The target is GTP cyclohydrolase 1: MLYFTKGYAENVHDLVNGAVFHEGHDELVILRDIDVFSLCEHYMVPFTGKVHIGYIPDSRILGLSKMVHLVEMFSRRLQVQERLTKQVALAIYEALKPRGVAVVMESSHLCMVMRGVQKVGSTTTTSCMVGCMRSSANAREEFLALLNRR

The starting design is a 74-residue minibinder: DTPKERRDRAIEAEFMKNAYAYLSHAMRTFSDGEKQELVRMLRGKVAMFRREGNALMARAMQKMLNETLRRIAQ

Predicted starting complex, target first:
Amino acid sequence: MLYFTKGYAENVHDLVNGAVFHEGHDELVILRDIDVFSLCEHYMVPFTGKVHIGYIPDSRILGLSKMVHLVEMFSRRLQVQERLTKQVALAIYEALKPRGVAVVMESSHLCMVMRGVQKVGSTTTTSCMVGCMRSSANAREEFLALLNRR
Amino acid sequence: DTPKERRDRAIEAEFMKNAYAYLSHAMRTFSDGEKQELVRMLRGKVAMFRREGNALMARAMQKMLNETLRRIAQ
Repeated sequence: MLYFTKGYAENVHDLVNGAVFHEGHDELVILRDIDVFSLCEHYMVPFTGKVHIGYIPDSRILGLSKMVHLVEMFSRRLQVQERLTKQVALAIYEALKPRGVAVVMESSHLCMVMRGVQKVGSTTTTSCMVGCMRSSANAREEFLALLNRR
Repeated sequence: DTPKERRDRAIEAEFMKNAYAYLSHAMRTFSDGEKQELVRMLRGKVAMFRREGNALMARAMQKMLNETLRRIAQ
């Protein structure tokens, strides 16, 4: 299967394939600085950036390497940054059934510059908050505080 | 140079920065078949932008195509 059509044919359940751990964890899990490489659907212009993921598990967690592969799966598609962000968040929510998911993506997106929406060299930040990350300000604040830590 | 020329250079530079990052990933992770699919798609986009008279994007896509071919040959 060719790379660009492979992303449309894959599914999350096959990707995770029993890699889910069942733990007593209910604390925020954060994965940051996951590289994203994609092509915009409008002009196939390359865009690259970083994805940051936080979730509060309800017993199930997924390892870093599988989370990176999940991001890659959706990035193989022709994409729009906002949709890519949303698809990653919803896929995690469905696969792990966590209490909440937060996904933040920051990338350069020349399609926006070409349509006159952005200045050259700027970045666009998109986010998707699901479950308790959407409903609880405290959960979001904890995620953002940890995201800004080095 | 003119403001338009300065803006076009900035767009092309940002395009190539993203293209280099994308290609570094692609050369590590794509099969030979996937690399050839990328080449075919880039050739198609070059032709499309030339037909539309979009010289900036045609030139940027041509540079990306050339860099892709160079990296495949390494």

The site centres on target strand residues F37 to L39 and M44 to T48, bordered by helical residues such as E72, R76, L110 and V113 and loop residues Y43, S108 and V120. The binder's first helix makes much of the contact, while its second and third helices reach target Y43 to P46. All structures and outcomes here are computational predictions, with nothing measured in the lab.

The first mutant changes N to E at position 18 and M to L at position 41, and ranks far worse than the start. Binder N18, in the first helix, rests on target P46 and hydrogen bonds to T48, while binder M41, in the second, lies against target F4 and M44. The mutant cannot be placed reliably, and this pairing cannot separate the two effects.

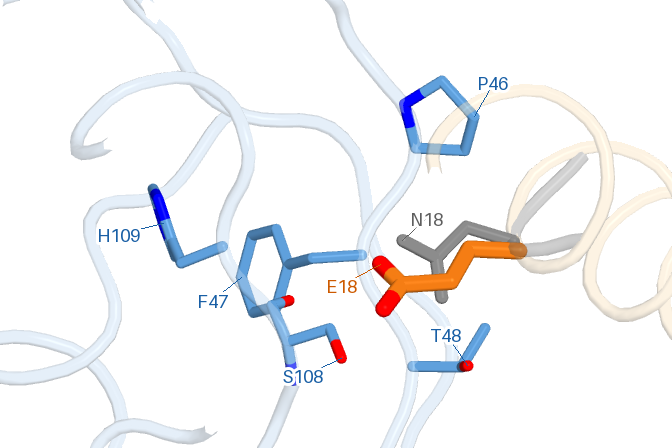
N to E at position 18, overlaid on the earlier pose near target P46, T48 and S108, with the old side chain gray, the new one orange and target residues blue. The close-ups each come from a single predicted structure, whose polar contacts are dashed; the text counts only contacts that most of the models share.

With Y to F at position 22, predicted affinity decreases. Binder Y22, in the first helix, sits against target F37, S38, L39 and P46. Phenylalanine keeps the ring, yet the binding geometry becomes uncertain, suggesting that the hydroxyl matters although no hydrogen bond to the target explains why.

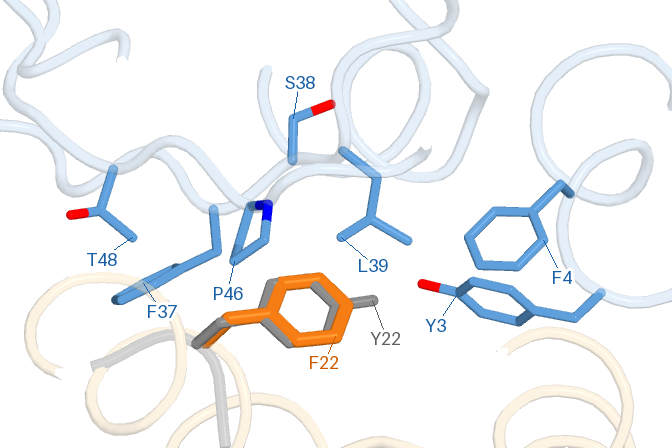
Y to F at position 22, with target F37, S38, L39 and P46.

Combining N to E at position 18 with F to Y at position 30 makes the modelled interface deteriorate sharply. Binder F30 is a loop residue touching target Y3. The changes add a hydroxyl there and a charge near target T48, but without a dependable model neither can be singled out.

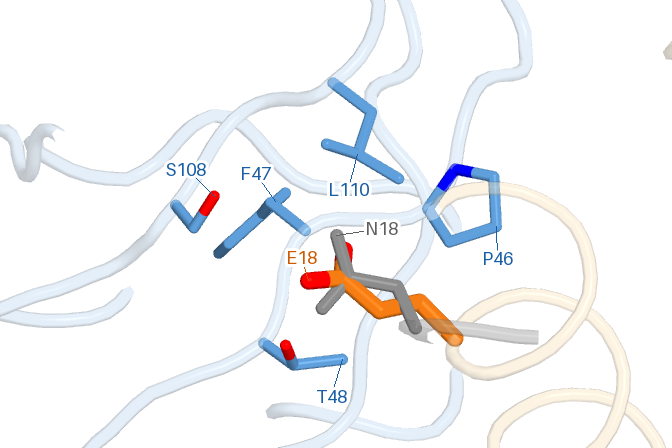
N to E at position 18, beside target P46, T48 and S108.

Alone, M to L at position 41 leaves the ranking about the same, and is not kept. Leucine, similarly hydrophobic and close in size, meets target F4 and M44 as methionine does. This points to E18 as the likelier liability in the first mutant.

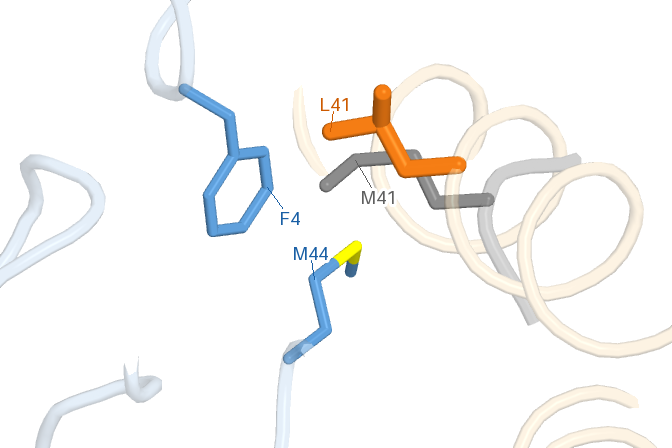
M to L at position 41, with target F4 and M44.

Changing Y to M at position 22 is predicted to destabilize the complex greatly. No clear arrangement emerges; a flexible chain probably cannot reproduce the broad ring face that tyrosine presents to target F37 and P46.

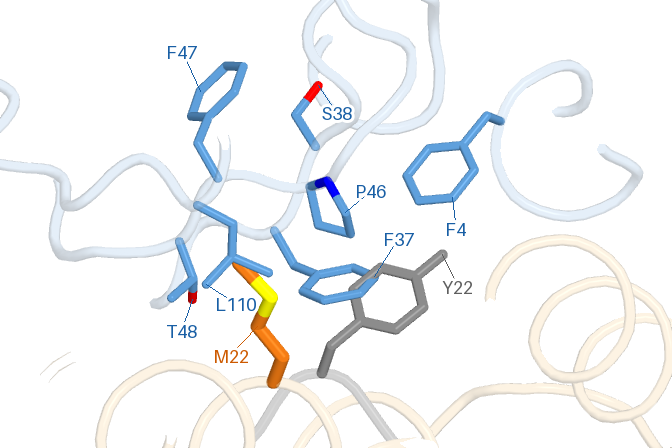
Y to M at position 22, near target F37, S38 and P46.

A mutant carrying Y to F at position 22 and E to P at position 37 ranks far worse, with its placement unresolved. Binder E37 contacts target L2 from the second helix. Phenylalanine at 22 is already unfavorable alone, and proline may add to the cost by interrupting the helix's backbone hydrogen bonds.

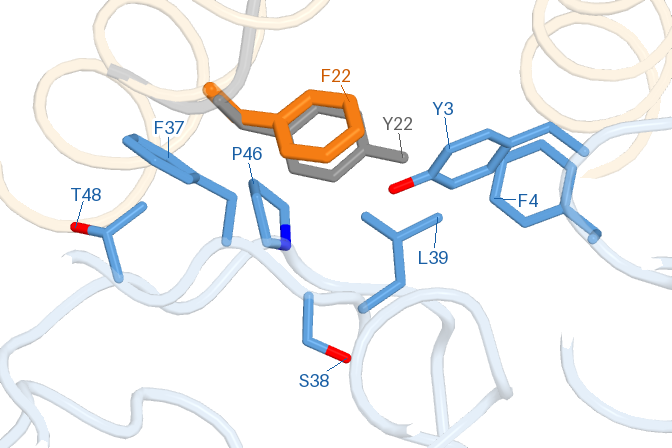
Y to F at position 22, overlaid on the earlier pose beside target F37, L39 and P46.

Predicted affinity decreases steeply on changing A to F at position 19. This first-helix alanine only grazes target P46. The mutant has no trustworthy pose, so the cause is uncertain, but there may be too little room for a ring.

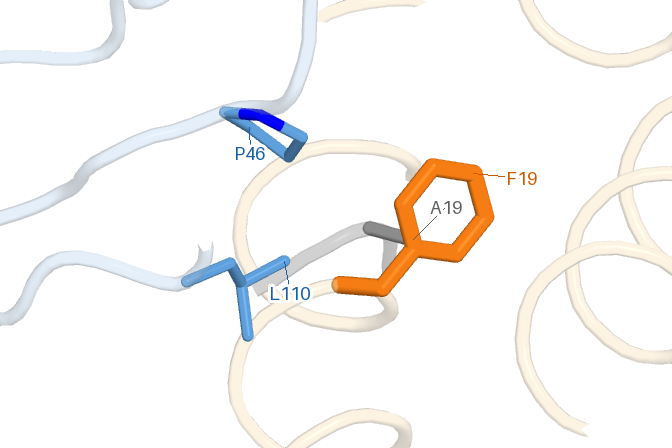
A to F at position 19, with target P46 and L110.

After M to F at position 41, the modelled interface deteriorates severely, and the packing against target F4 and M44 can no longer be assigned. Since leucine is tolerated here, the difficulty is plausibly the bulk and rigidity of the ring.

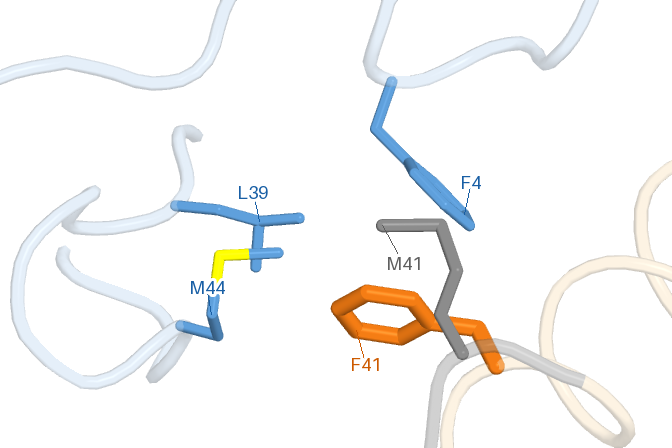
M to F at position 41, among target F4, L39 and M44.

Changing E to F at position 14 ranks far worse. Binder E14, in the first helix, hydrogen bonds to target S108 and leans on L110 and V120. Phenylalanine gives no reliable fit and may be too large or too nonpolar for this mixed patch.

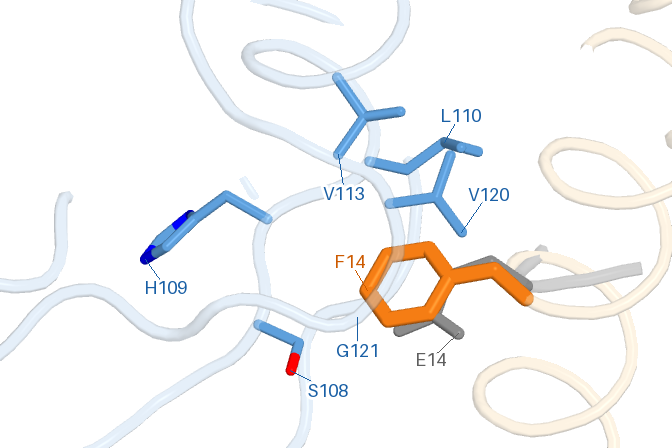
E to F at position 14, near target S108, L110 and V120.

Together, N to E at position 18 and M to H at position 61 improve the modelled interface, and this mutant replaces the start as the running best. Binder E18 stays on target P46 and hydrogen bonds to S108 and to both the side chain and backbone of T48. In the third helix, binder H61 trades methionine's packing on target V45 for hydrogen bonds to the backbone of Y43 and M44. Binder I11 also gains contact with target M114, and binder M57 with target Y43. Both earlier E18 mutants fare poorly, so H61 may anchor a pose that suits glutamate, but neither change is tested alone.

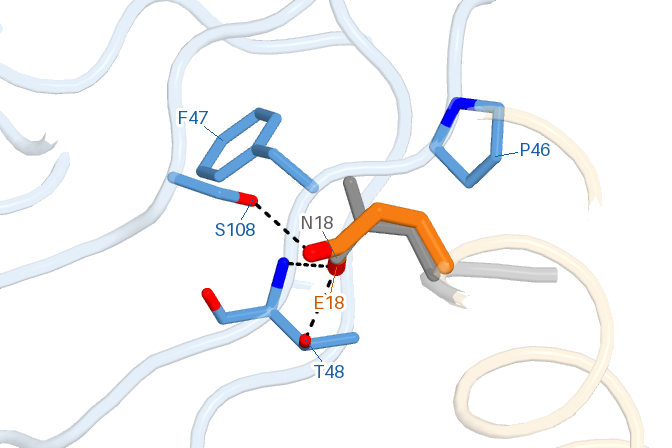
N to E at position 18, with target P46, F47, T48 and S108.

On this background, Y to D at position 22 greatly decreases predicted affinity. The binder's position becomes indeterminate. A short, charged side chain seems ill suited to replace a ring against the nonpolar target residues F37, L39 and P46.

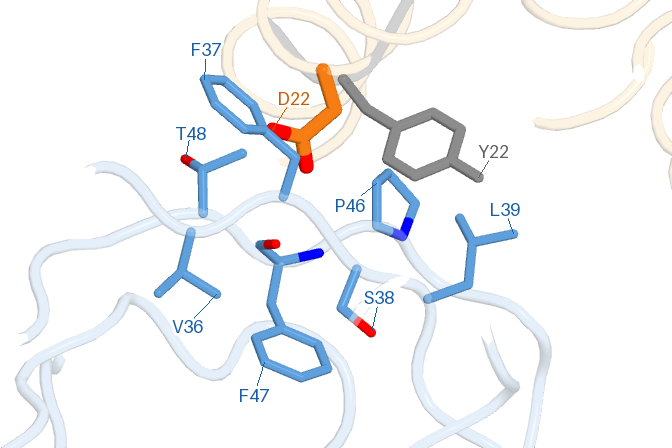
Y to D at position 22, overlaid on the earlier pose near target F37, L39 and P46.

The change of T to Y at position 29 is predicted to destabilize the complex strongly. In the running best, binder T29 ends the first helix and makes a backbone hydrogen bond to target R76. Tyrosine might crowd this edge of the site, though the model is too uncertain to show it.

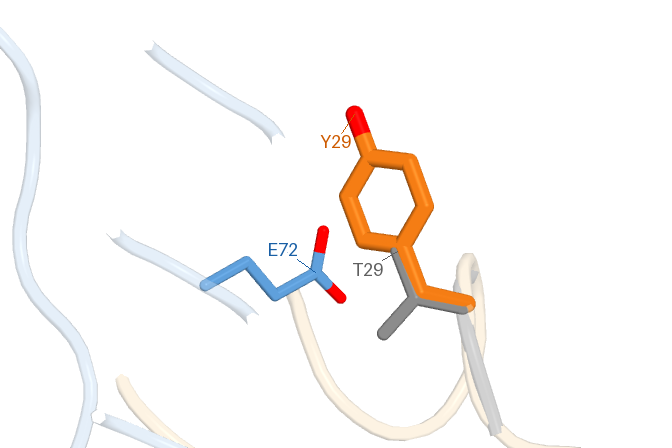
T to Y at position 29, overlaid on the earlier pose beside target E72.

Pairing I to K at position 11 with L to A at position 38 ranks far worse and leaves no credible pose. Binder I11, in the first helix, nestles against target V113, M114 and V120, and binder L38, in the second, touches target F4. Placing a charge on a hydrophobic patch and shortening a packed side chain could each be costly.

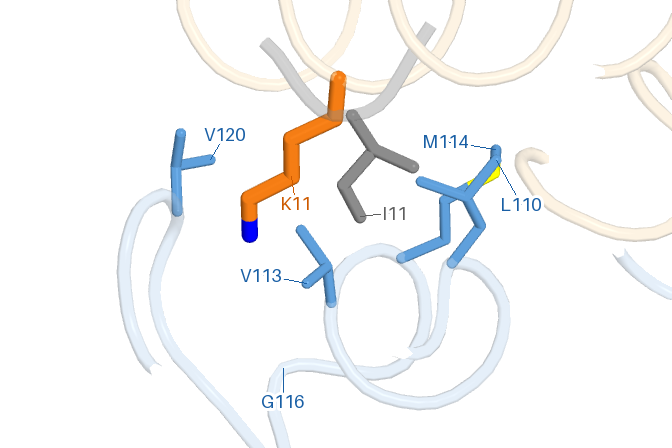
I to K at position 11, among target L110, V113, M114 and V120.

Predicted affinity increases with E to H at position 14, which is carried forward. At this stage binder E14 packs only against target L110, and histidine does the same. Elsewhere, binder E18 loses its hydrogen bond to target S108, and binder H25 and M57 lose contact with target E72 and Y43, respectively. The contacts therefore do not explain the gain. Histidine may help by removing a negative charge one turn from E18 while remaining polar, unlike phenylalanine.

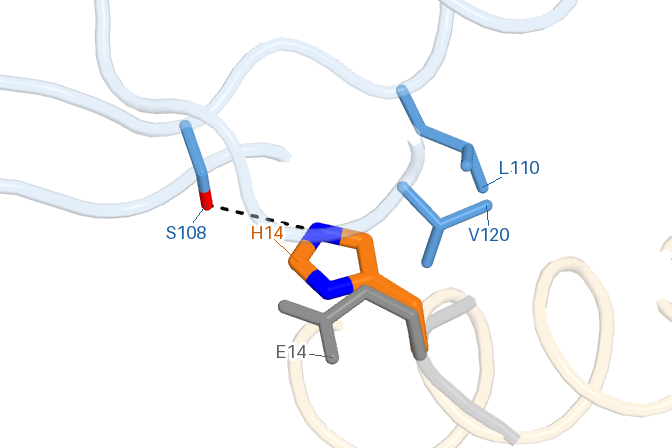
E to H at position 14, with target S108, L110 and V120.

With T to K at position 29, the modelled interface deteriorates greatly. Lysine forms a salt bridge with target E72 in place of the backbone hydrogen bond to R76. Binder H25 regains target E72, while binder E37 leaves target L2. A new charge pair is thus no guarantee of a gain; given the tyrosine result, this position may need a compact side chain.

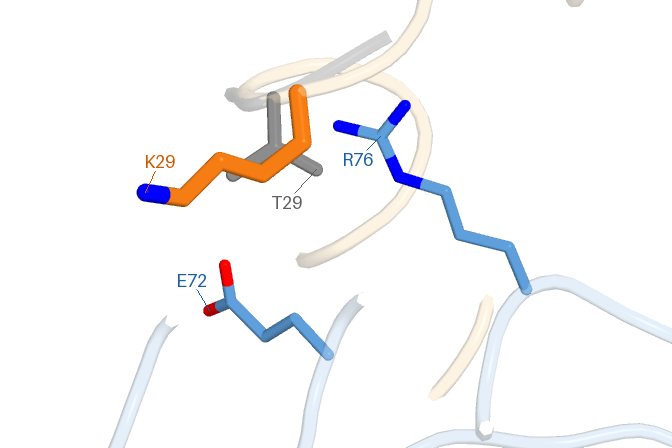
T to K at position 29, with target E72 and R76.

The mutant with A to D at position 10 ranks better and becomes the running best. Both side chains touch target V120 from the first helix. Binder H14 now also reaches V120 and binder H25 meets target E72, while binder E37 loses target L2. Aspartate gains no polar partner on the target, so the benefit may come from a small shift in how the helix sits.

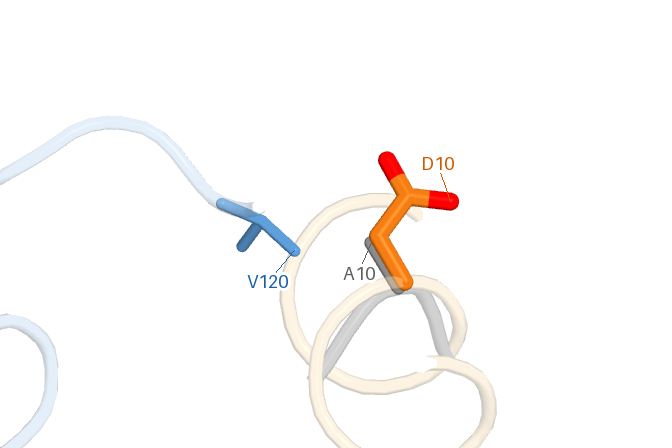
A to D at position 10, beside target V120.

Changing Y to T at position 22 is predicted to destabilize the complex severely, and no well-defined binding mode remains. Threonine has a hydroxyl but presumably lacks the reach and flat surface to cover target F37, S38, L39 and P46.

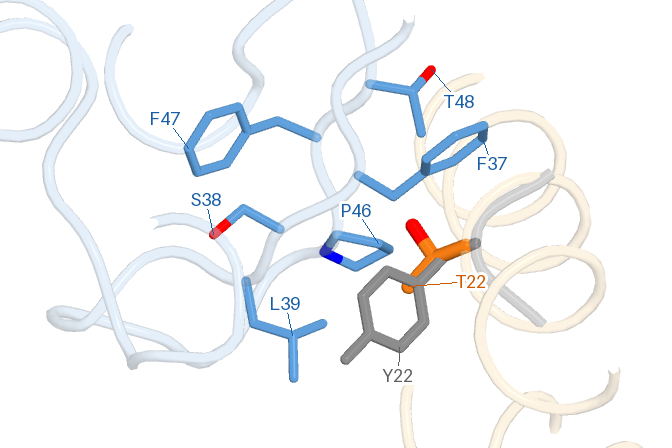
Y to T at position 22, overlaid on the earlier pose with target F37, S38, L39 and P46.

The best design overall carries D10, H14, E18 and H61, ranks far better than the start and has a confidently predicted interface: DTPKERRDRDIEAHFMKEAYAYLSHAMRTFSDGEKQELVRMLRGKVAMFRREGNALMARAHQKMLNETLRRIAQ

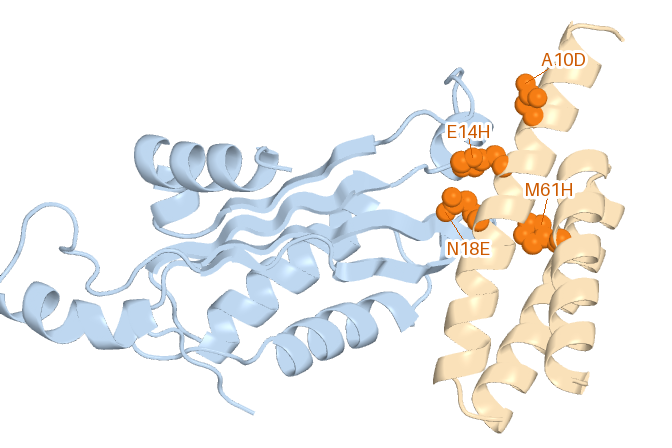
The final complex, with the target pale blue, the binder pale orange and the side chains that differ from the start as orange spheres.

The predictions favor a binder with tyrosine at position 22, covering target F37 to L39 and P46; phenylalanine, methionine, aspartate and threonine all rank lower. Hydrophobic packing accompanies it, with binder I11 and F15 on the patch formed by target V45, P46, L110 and V113, although neither is tested alone. Binder position 41, against target M44, suits a medium, nonaromatic side chain such as methionine or leucine.

The favored polar residues are binder E18 and H61 as a pair, hydrogen bonding to target T48 and to the backbone of Y43 and M44, respectively. Histidine at 14 and aspartate at 10 are preferred near target V120, as is threonine at 29, which hydrogen bonds to target R76 alongside a salt bridge from binder E34 in the final model. The predictions argue against phenylalanine at 14, 19 or 41 and tyrosine or lysine at 29. On the weaker evidence of paired changes, they also discourage E18 without H61, lysine at 11, proline at 37 and alanine at 38.